# Minibinder variants against an HNH domain-containing protein

Target, an HNH domain-containing protein from Pseudomonadota: MRYVVKNQEPESFAAWKKLANRDWKPSYQDLMNPEKKELHGSLVAEQGGTCCYCGREIDLADSHVEHFVPQASAPDQALDYENLHASCIRERSPNLPLHCGHAKEEELDQALCISPLDPTCEQRFKYALDGAVLAADPADESAAYMIKLLQLGIPSLRNRRQAVLEGVFDNAFLESATSAELETIRTVYRTRDNAGHFADFAHVVARFAEQLAQP

Starting minibinder, 67 residues: GEEEAYEEFEKEIKRLVKERGITKLKLHDHLIKVLWFKFKRFAKKNPSLTKDEQLEGFVDVVEEALK

A model of the two together, with the target as the first chain:
Amino acid sequence: MRYVVKNQEPESFAAWKKLANRDWKPSYQDLMNPEKKELHGSLVAEQGGTCCYCGREIDLADSHVEHFVPQASAPDQALDYENLHASCIRERSPNLPLHCGHAKEEELDQALCISPLDPTCEQRFKYALDGAVLAADPADESAAYMIKLLQLGIPSLRNRRQAVLEGVFDNAFLESATSAELETIRTVYRTRDNAGHFADFAHVVARFAEQLAQP
Amino acid sequence: GEEEAYEEFEKEIKRLVKERGITKLKLHDHLIKVLWFKFKRFAKKNPSLTKDEQLEGFVDVVEEALK
Repeated sequence: MRYVVKNQEPESFAAWKKLANRDWKPSYQDLMNPEKKELHGSLVAEQGGTCCYCGREIDLADSHVEHFVPQASAPDQALDYENLHASCIRERSPNLPLHCGHAKEEELDQALCISPLDPTCEQRFKYALDGAVLAADPADESAAYMIKLLQLGIPSLRNRRQAVLEGVFDNAFLESATSAELETIRTVYRTRDNAGHFADFAHVVARFAEQLAQP
Repeated sequence: GEEEAYEEFEKEIKRLVKERGITKLKLHDHLIKVLWFKFKRFAKKNPSLTKDEQLEGFVDVVEEALK
């Protein structure tokens, strides 16, 4: 999972919600374009073009608006901007295993969950060079729950994380890497580029550099 | 200065990776910053090489590491 800092909600979305009156309360199902597209775009932009769960690169075409607390369990939170994120894959394929928002669907154990809004959420996970994801503390039931709920360990995500990590942390570098070099990598991968984007799985790269610097 | 050297490195590394067909390496801005830093380390260890030789030698190391 990656940490998401929320911007102010789009003015069009806020204005649409203010159309509520005695006879009508807006629901998420009532939300139409252009407001829905503007909301979705704001979520992608505030996340630096990466999924709130796995951290792969996304755009409008390959992501969807995700309710962290599902609509079924908390309909009164369905329009709360802080409950809304962008999660990867617009529409699920019947031929591919589900992950992230599509694997989660309407499931969330609120006693165990970890929110992308928690500034410590990334530290609760650790990664291996082969792309495996684990709870940073083996006793952390919440981290283990989220890995299973979001299917973060599936081969397609593992293989992508592995490719990214091996591109940064080759064996020659690892044999002699200094703390300053690891800090540089962590800082680089936690900084947006000139277009406002994070790299594919940037939080994974930064977390792995942190793991190496803190034996 | 440092910024001009980085911009030249960025141009040259993109050219060499493309010319050599190193398809496992996706060169986005974040990775290029890491490669620049690794290149400076390589160049410091190889001061007798020309700048062009240092660059070619560095890309040789990167290519070999990806095998």

The target site has a largely nonpolar helical surface, including V168, F173, I185, V188 and Y189. Acidic residues accompany it: E181 in a helix, and E57, D170, D193 and D200 in loops. The starting binder meets the site mainly through helix 2 and the preceding loop.

All structures and outcomes here are computed rather than measured, and real binding may differ. Each variant adds one mutation to the baseline, the best design so far, and is compared with it.

## 1. L31→F

L31→F leaves the design a weaker predicted binder. In helix 2, L31 only grazes target G167, V168 and Y189. Phenylalanine settles against G167 and V168, and binder K38 gains a hydrogen bond to the G167 backbone. However, binder R41 loses its packing and backbone hydrogen bond with target S176. The ring may shift the helix at a cost further along. The baseline keeps L31.

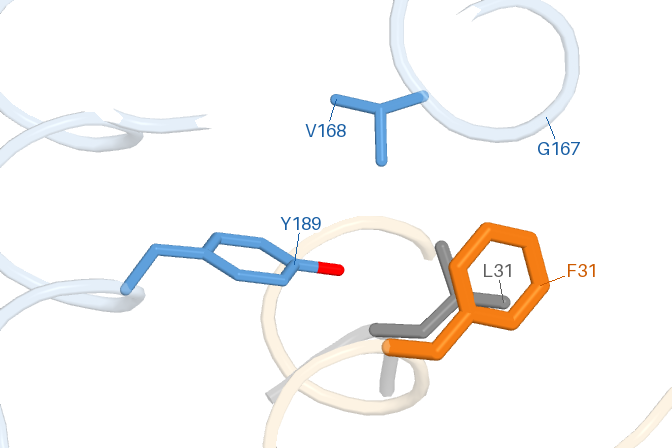
L31→F, with the old side chain in gray, the new one in orange, and target G167, V168 and Y189 in blue. Each close-up shows one of several predicted models, with close polar atoms joined by dashes; the description keeps to bonds found in a majority of the models.

## 2. H30→A

Modeling suggests that the binder gains affinity with H30→A. This helix 2 histidine lies against target V188, Y189, D193, F198 and A199 and hydrogen-bonds to the T191 backbone. Alanine keeps only V188 and Y189.

Elsewhere, binder K26 gains a salt bridge to target D200, though it also nears the like-charged R160. Binder H28 reaches target D193, binder D29 loses its close charge repulsion with D193, and binder V34 leaves target Y189. The smaller side chain may let the neighboring loop settle better. A30 enters the baseline.

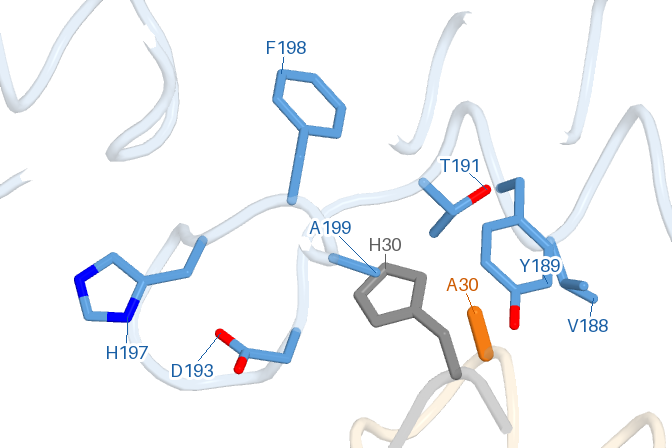
H30→A beside target V188, Y189, T191, D193, F198 and A199.

## 3. F37→R

When F37→R is applied, binding should weaken sharply. F37 projects from helix 2 against target F173, E181, T184 and I185. The arginine variant has no reliable predicted placement, so its contacts cannot be read. Putting a charge into this largely nonpolar patch is probably costly, as is losing the ring. F37 stays.

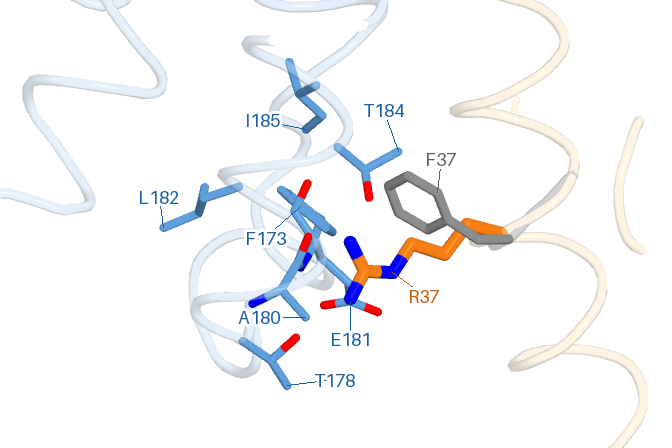
F37→R overlaid on the baseline pose, near target F173, E181, T184 and I185.

## 4. D29→R

D29→R is predicted to be strongly unfavorable. D29, early in helix 2, rests against target D193. A positive charge might seem a better partner for that aspartate, yet the variant cannot be docked with confidence. Arginine may be too long here, or aspartate may help stabilize the start of the helix. The baseline is unchanged.

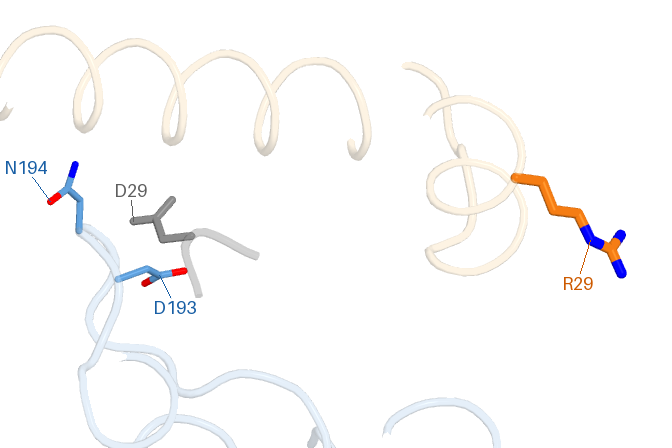
D29→R overlaid on the baseline pose, near target D193 and N194.

## 5. D29→E

D29→E makes the design a much weaker binder in the prediction. Glutamate keeps the charge next to target D193 and adds just one methylene, but the bound arrangement again becomes uncertain. Charge alone therefore cannot explain both mutations at this position. Aspartate's short reach or its geometry at the helix start is a likelier requirement. D29 stays.

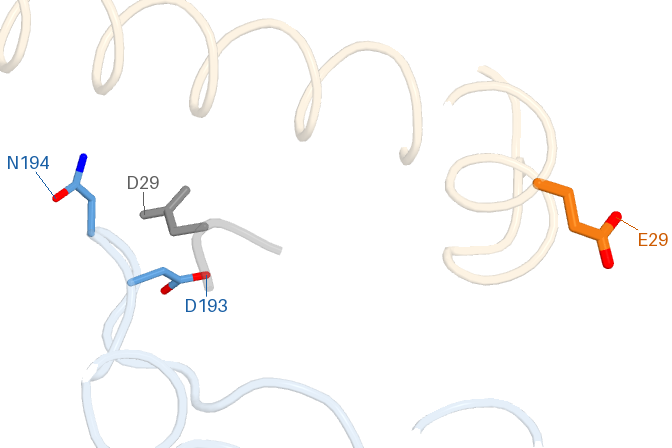
D29→E superimposed on the baseline pose, with target D193 and N194.

## 6. H28→Y

Modeling indicates a large gain in affinity upon H28→Y. The loop histidine touches target D193, F198 and A199 and hydrogen-bonds to the backbone of H197 and A199. Tyrosine instead lies against E57, A199 and D200, with a hydrogen bond to E57.

Along helix 2, K33 gains contact with target T184, and V34 with target V168 and I185. Binder K26 loses both its salt bridge to target D200 and its proximity to R160. The benefit could come from tyrosine's own contacts or from better seating of the helix once histidine is gone. Y28 joins A30 in the baseline.

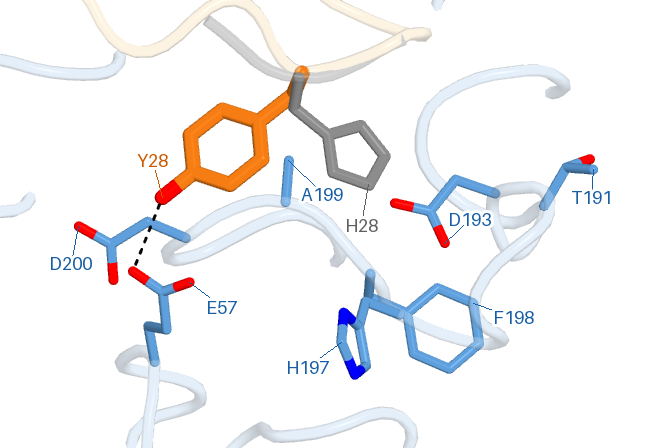
H28→Y among target E57, D193, H197, F198, A199 and D200.

## 7. R41→S

With R41→S, the hold on the target should weaken greatly. From helix 2, R41 lies against target F173 and S176, hydrogen-bonds to the side chain and backbone of S176, and forms a salt bridge with E181. The variant yields no dependable complex. Serine is uncharged and presumably too short to span these partners. R41 is retained.

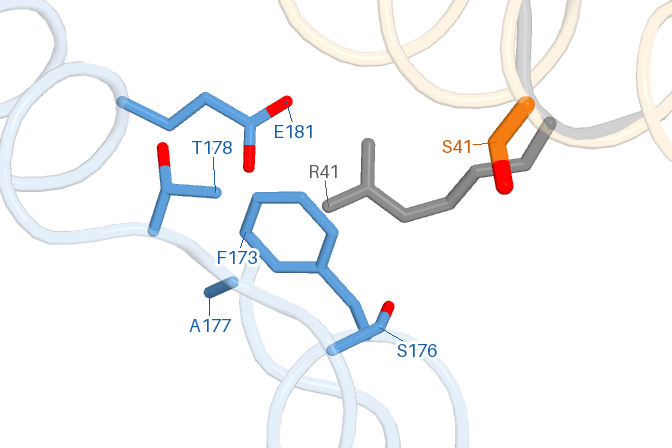
R41→S overlaid on the baseline pose, near target F173, S176 and E181.

## 8. R41→T

The computed effect of R41→T is highly unfavorable. As with serine, the binder's position on the target is unresolved. Threonine's extra methyl group supplies neither the charge that pairs with target E181 nor arginine's reach toward S176, which probably explains the similar result. The baseline stands.

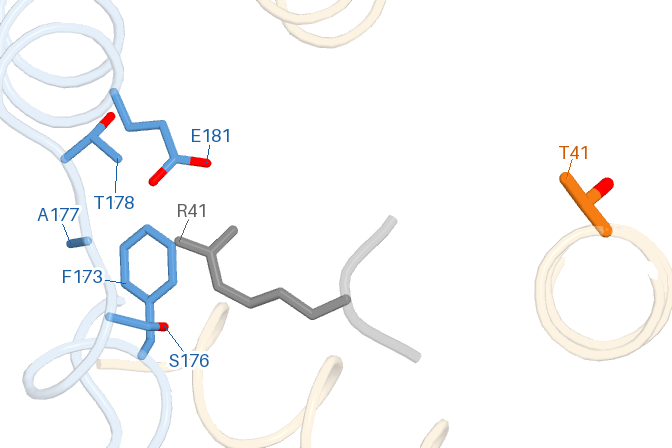
R41→T superimposed on the baseline pose, with target F173, S176 and E181.

## 9. K26→Y

K26→Y leaves a binder with lower predicted affinity. In the current baseline, this loop lysine forms a salt bridge with target E57, whereas tyrosine makes no consistent contact with the target. Losing the charge pair with nothing in return is the likely cost. K26 stays.

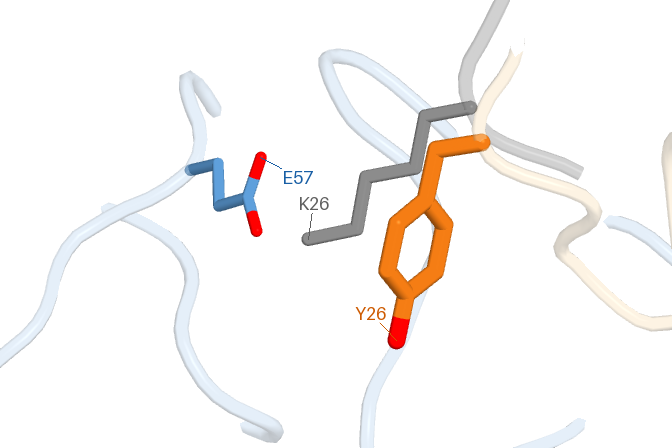
K26→Y with target E57.

## 10. R41→K

Modeling suggests that the binder loses much of its affinity upon R41→K. The positive charge remains, but no trustworthy binding mode emerges. Lysine's amine probably cannot replace arginine's broad, flat guanidinium group, which can donate hydrogen bonds to target S176 while pairing with E181. The baseline keeps R41.

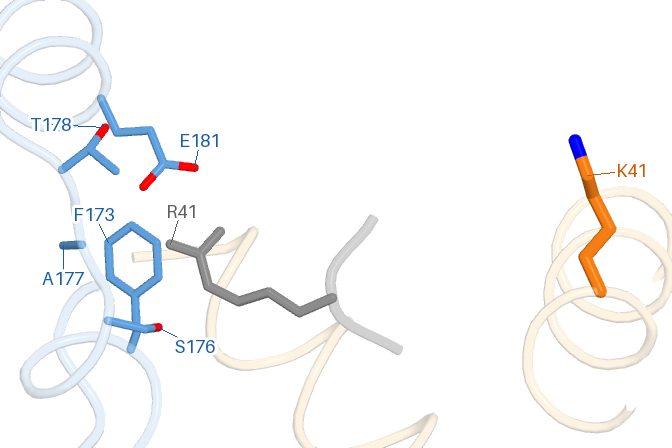
R41→K placed on the baseline pose, beside target F173, S176 and E181.

## 11. F37→L

When F37→L is introduced, binding is expected to weaken severely. Leucine preserves the nonpolar character of this helix 2 position, yet the variant cannot be placed reliably. Together with the arginine result, this suggests that the patch formed by target F173, E181, T184 and I185 needs the size and flat shape of the ring. F37 is retained.

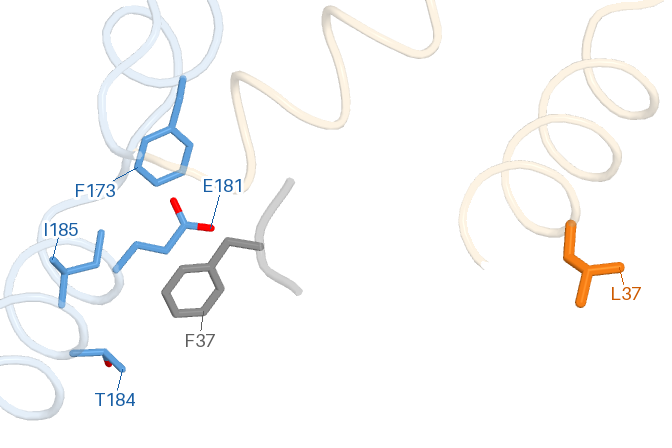
F37→L placed on the baseline pose, beside target F173, E181, T184 and I185.

## 12. K33→V

K33→V is favorable for predicted binding. The helix 2 lysine touches target T184 and V188, while valine touches only V188. A compact hydrocarbon side chain may suit that nonpolar neighbor better than a flexible, charged one, although the contacts alone do not establish why. V33 joins Y28 and A30 in the baseline.

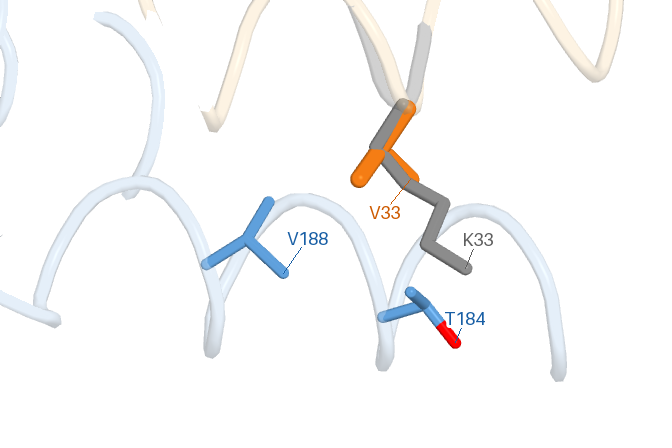
K33→V beside target T184 and V188.

## 13. R41→Q

R41→Q makes the design a weaker binder in the model. Glutamine still rests against target S176, but the hydrogen bonds to it, the packing with F173 and the salt bridge to E181 are gone. These losses plausibly account for the drop. It is milder than for the other R41 mutations, though the baseline now carries V33, so glutamine may not be the reason. R41 stays.

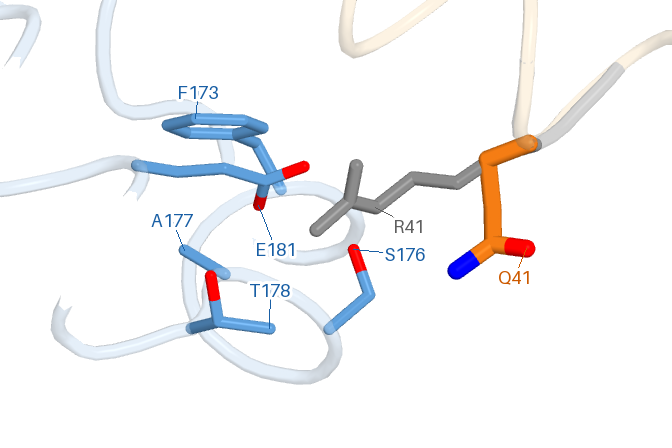
R41→Q with target F173, S176 and E181.

## 14. L31→Y

Modeling suggests that the binder retains about the same affinity with L31→Y. In this baseline, the helix 2 leucine only brushes target Y189. Tyrosine meets V168 and hydrogen-bonds to the G167 backbone, with no clear net benefit. That bond may offset a cost of fitting a ring here, although phenylalanine was assessed on a different baseline. L31 is kept.

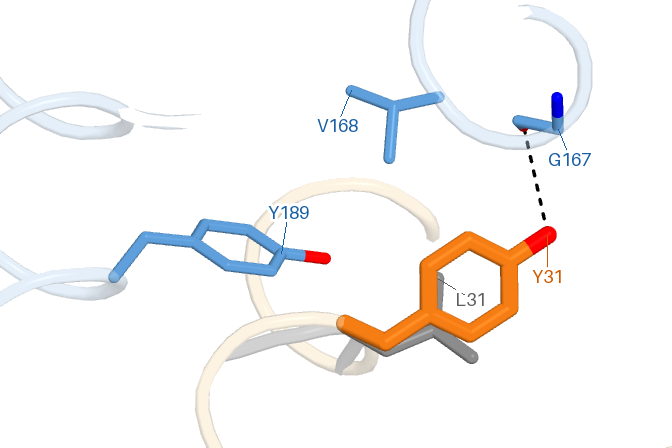
L31→Y beside target G167, V168 and Y189.

## 15. Y28→S

When Y28→S is applied, binding should persist essentially unchanged. At this loop position, serine gives up the hydrogen bond to target E57 and the packing against E57 and D200, and only skims A199. The contacts do not explain why this costs so little. Possibly the earlier gain owes more to removing histidine than to adding tyrosine. The baseline keeps Y28.

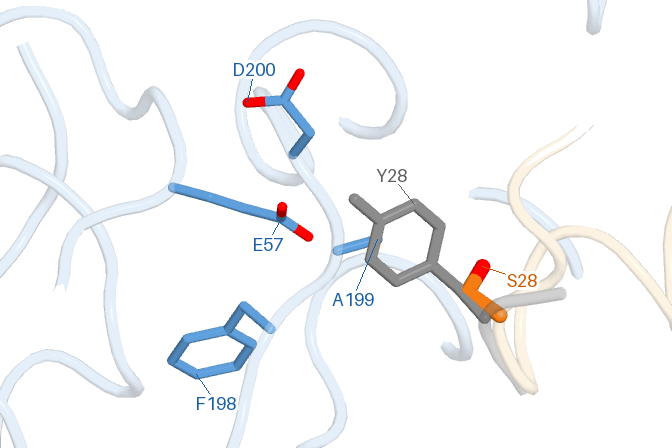
Y28→S with target E57, F198, A199 and D200.

## The resulting design

The best design overall carries H28→Y, H30→A and K33→V. It is predicted to bind far better than the start, and its interface is modeled with confidence.

Final sequence: GEEEAYEEFEKEIKRLVKERGITKLKLYDALIVVLWFKFKRFAKKNPSLTKDEQLEGFVDVVEEALK

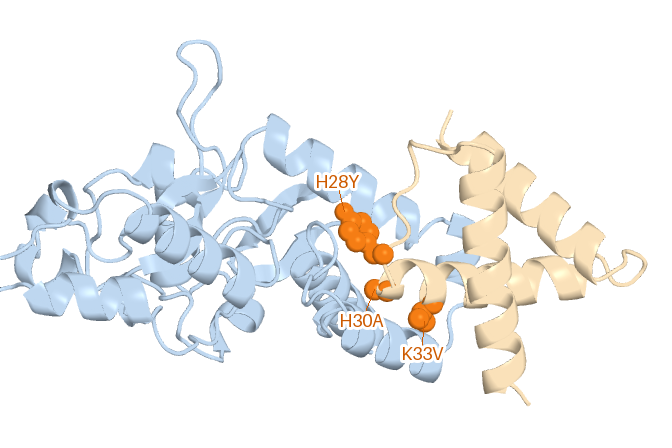
The whole final complex, with the target in pale blue, the binder in pale orange, and the side chains that differ from the start as orange spheres.

## What this target wants from a binder

The predictions favor a helix anchored by phenylalanine at binder position 37 and arginine at 41. F37 covers the patch around target F173 and I185, while R41 links target S176 and E181. Aspartate is preferred at binder position 29, even though it sits near the like-charged target D193. Binder V34 adds nonpolar contact with target V168 and I185, and binder K38 engages target D170 and the backbone of G167 and V168, but neither position is tested by mutation.

Near target V188, the predictions favor small nonpolar side chains: alanine at binder position 30 and valine at 33. In the binder loop, lysine at 26 complements target E57. Tyrosine at 28 does much better than histidine, though serine serves about as well as tyrosine.

The mutations to avoid are replacements of D29, F37 and R41, where even the conservative glutamate, leucine and lysine, respectively, bring large predicted losses. Aromatic residues offer no general shortcut to modeled affinity: tyrosine at 26 and phenylalanine at 31 lower it, and tyrosine at 31 leaves it about the same.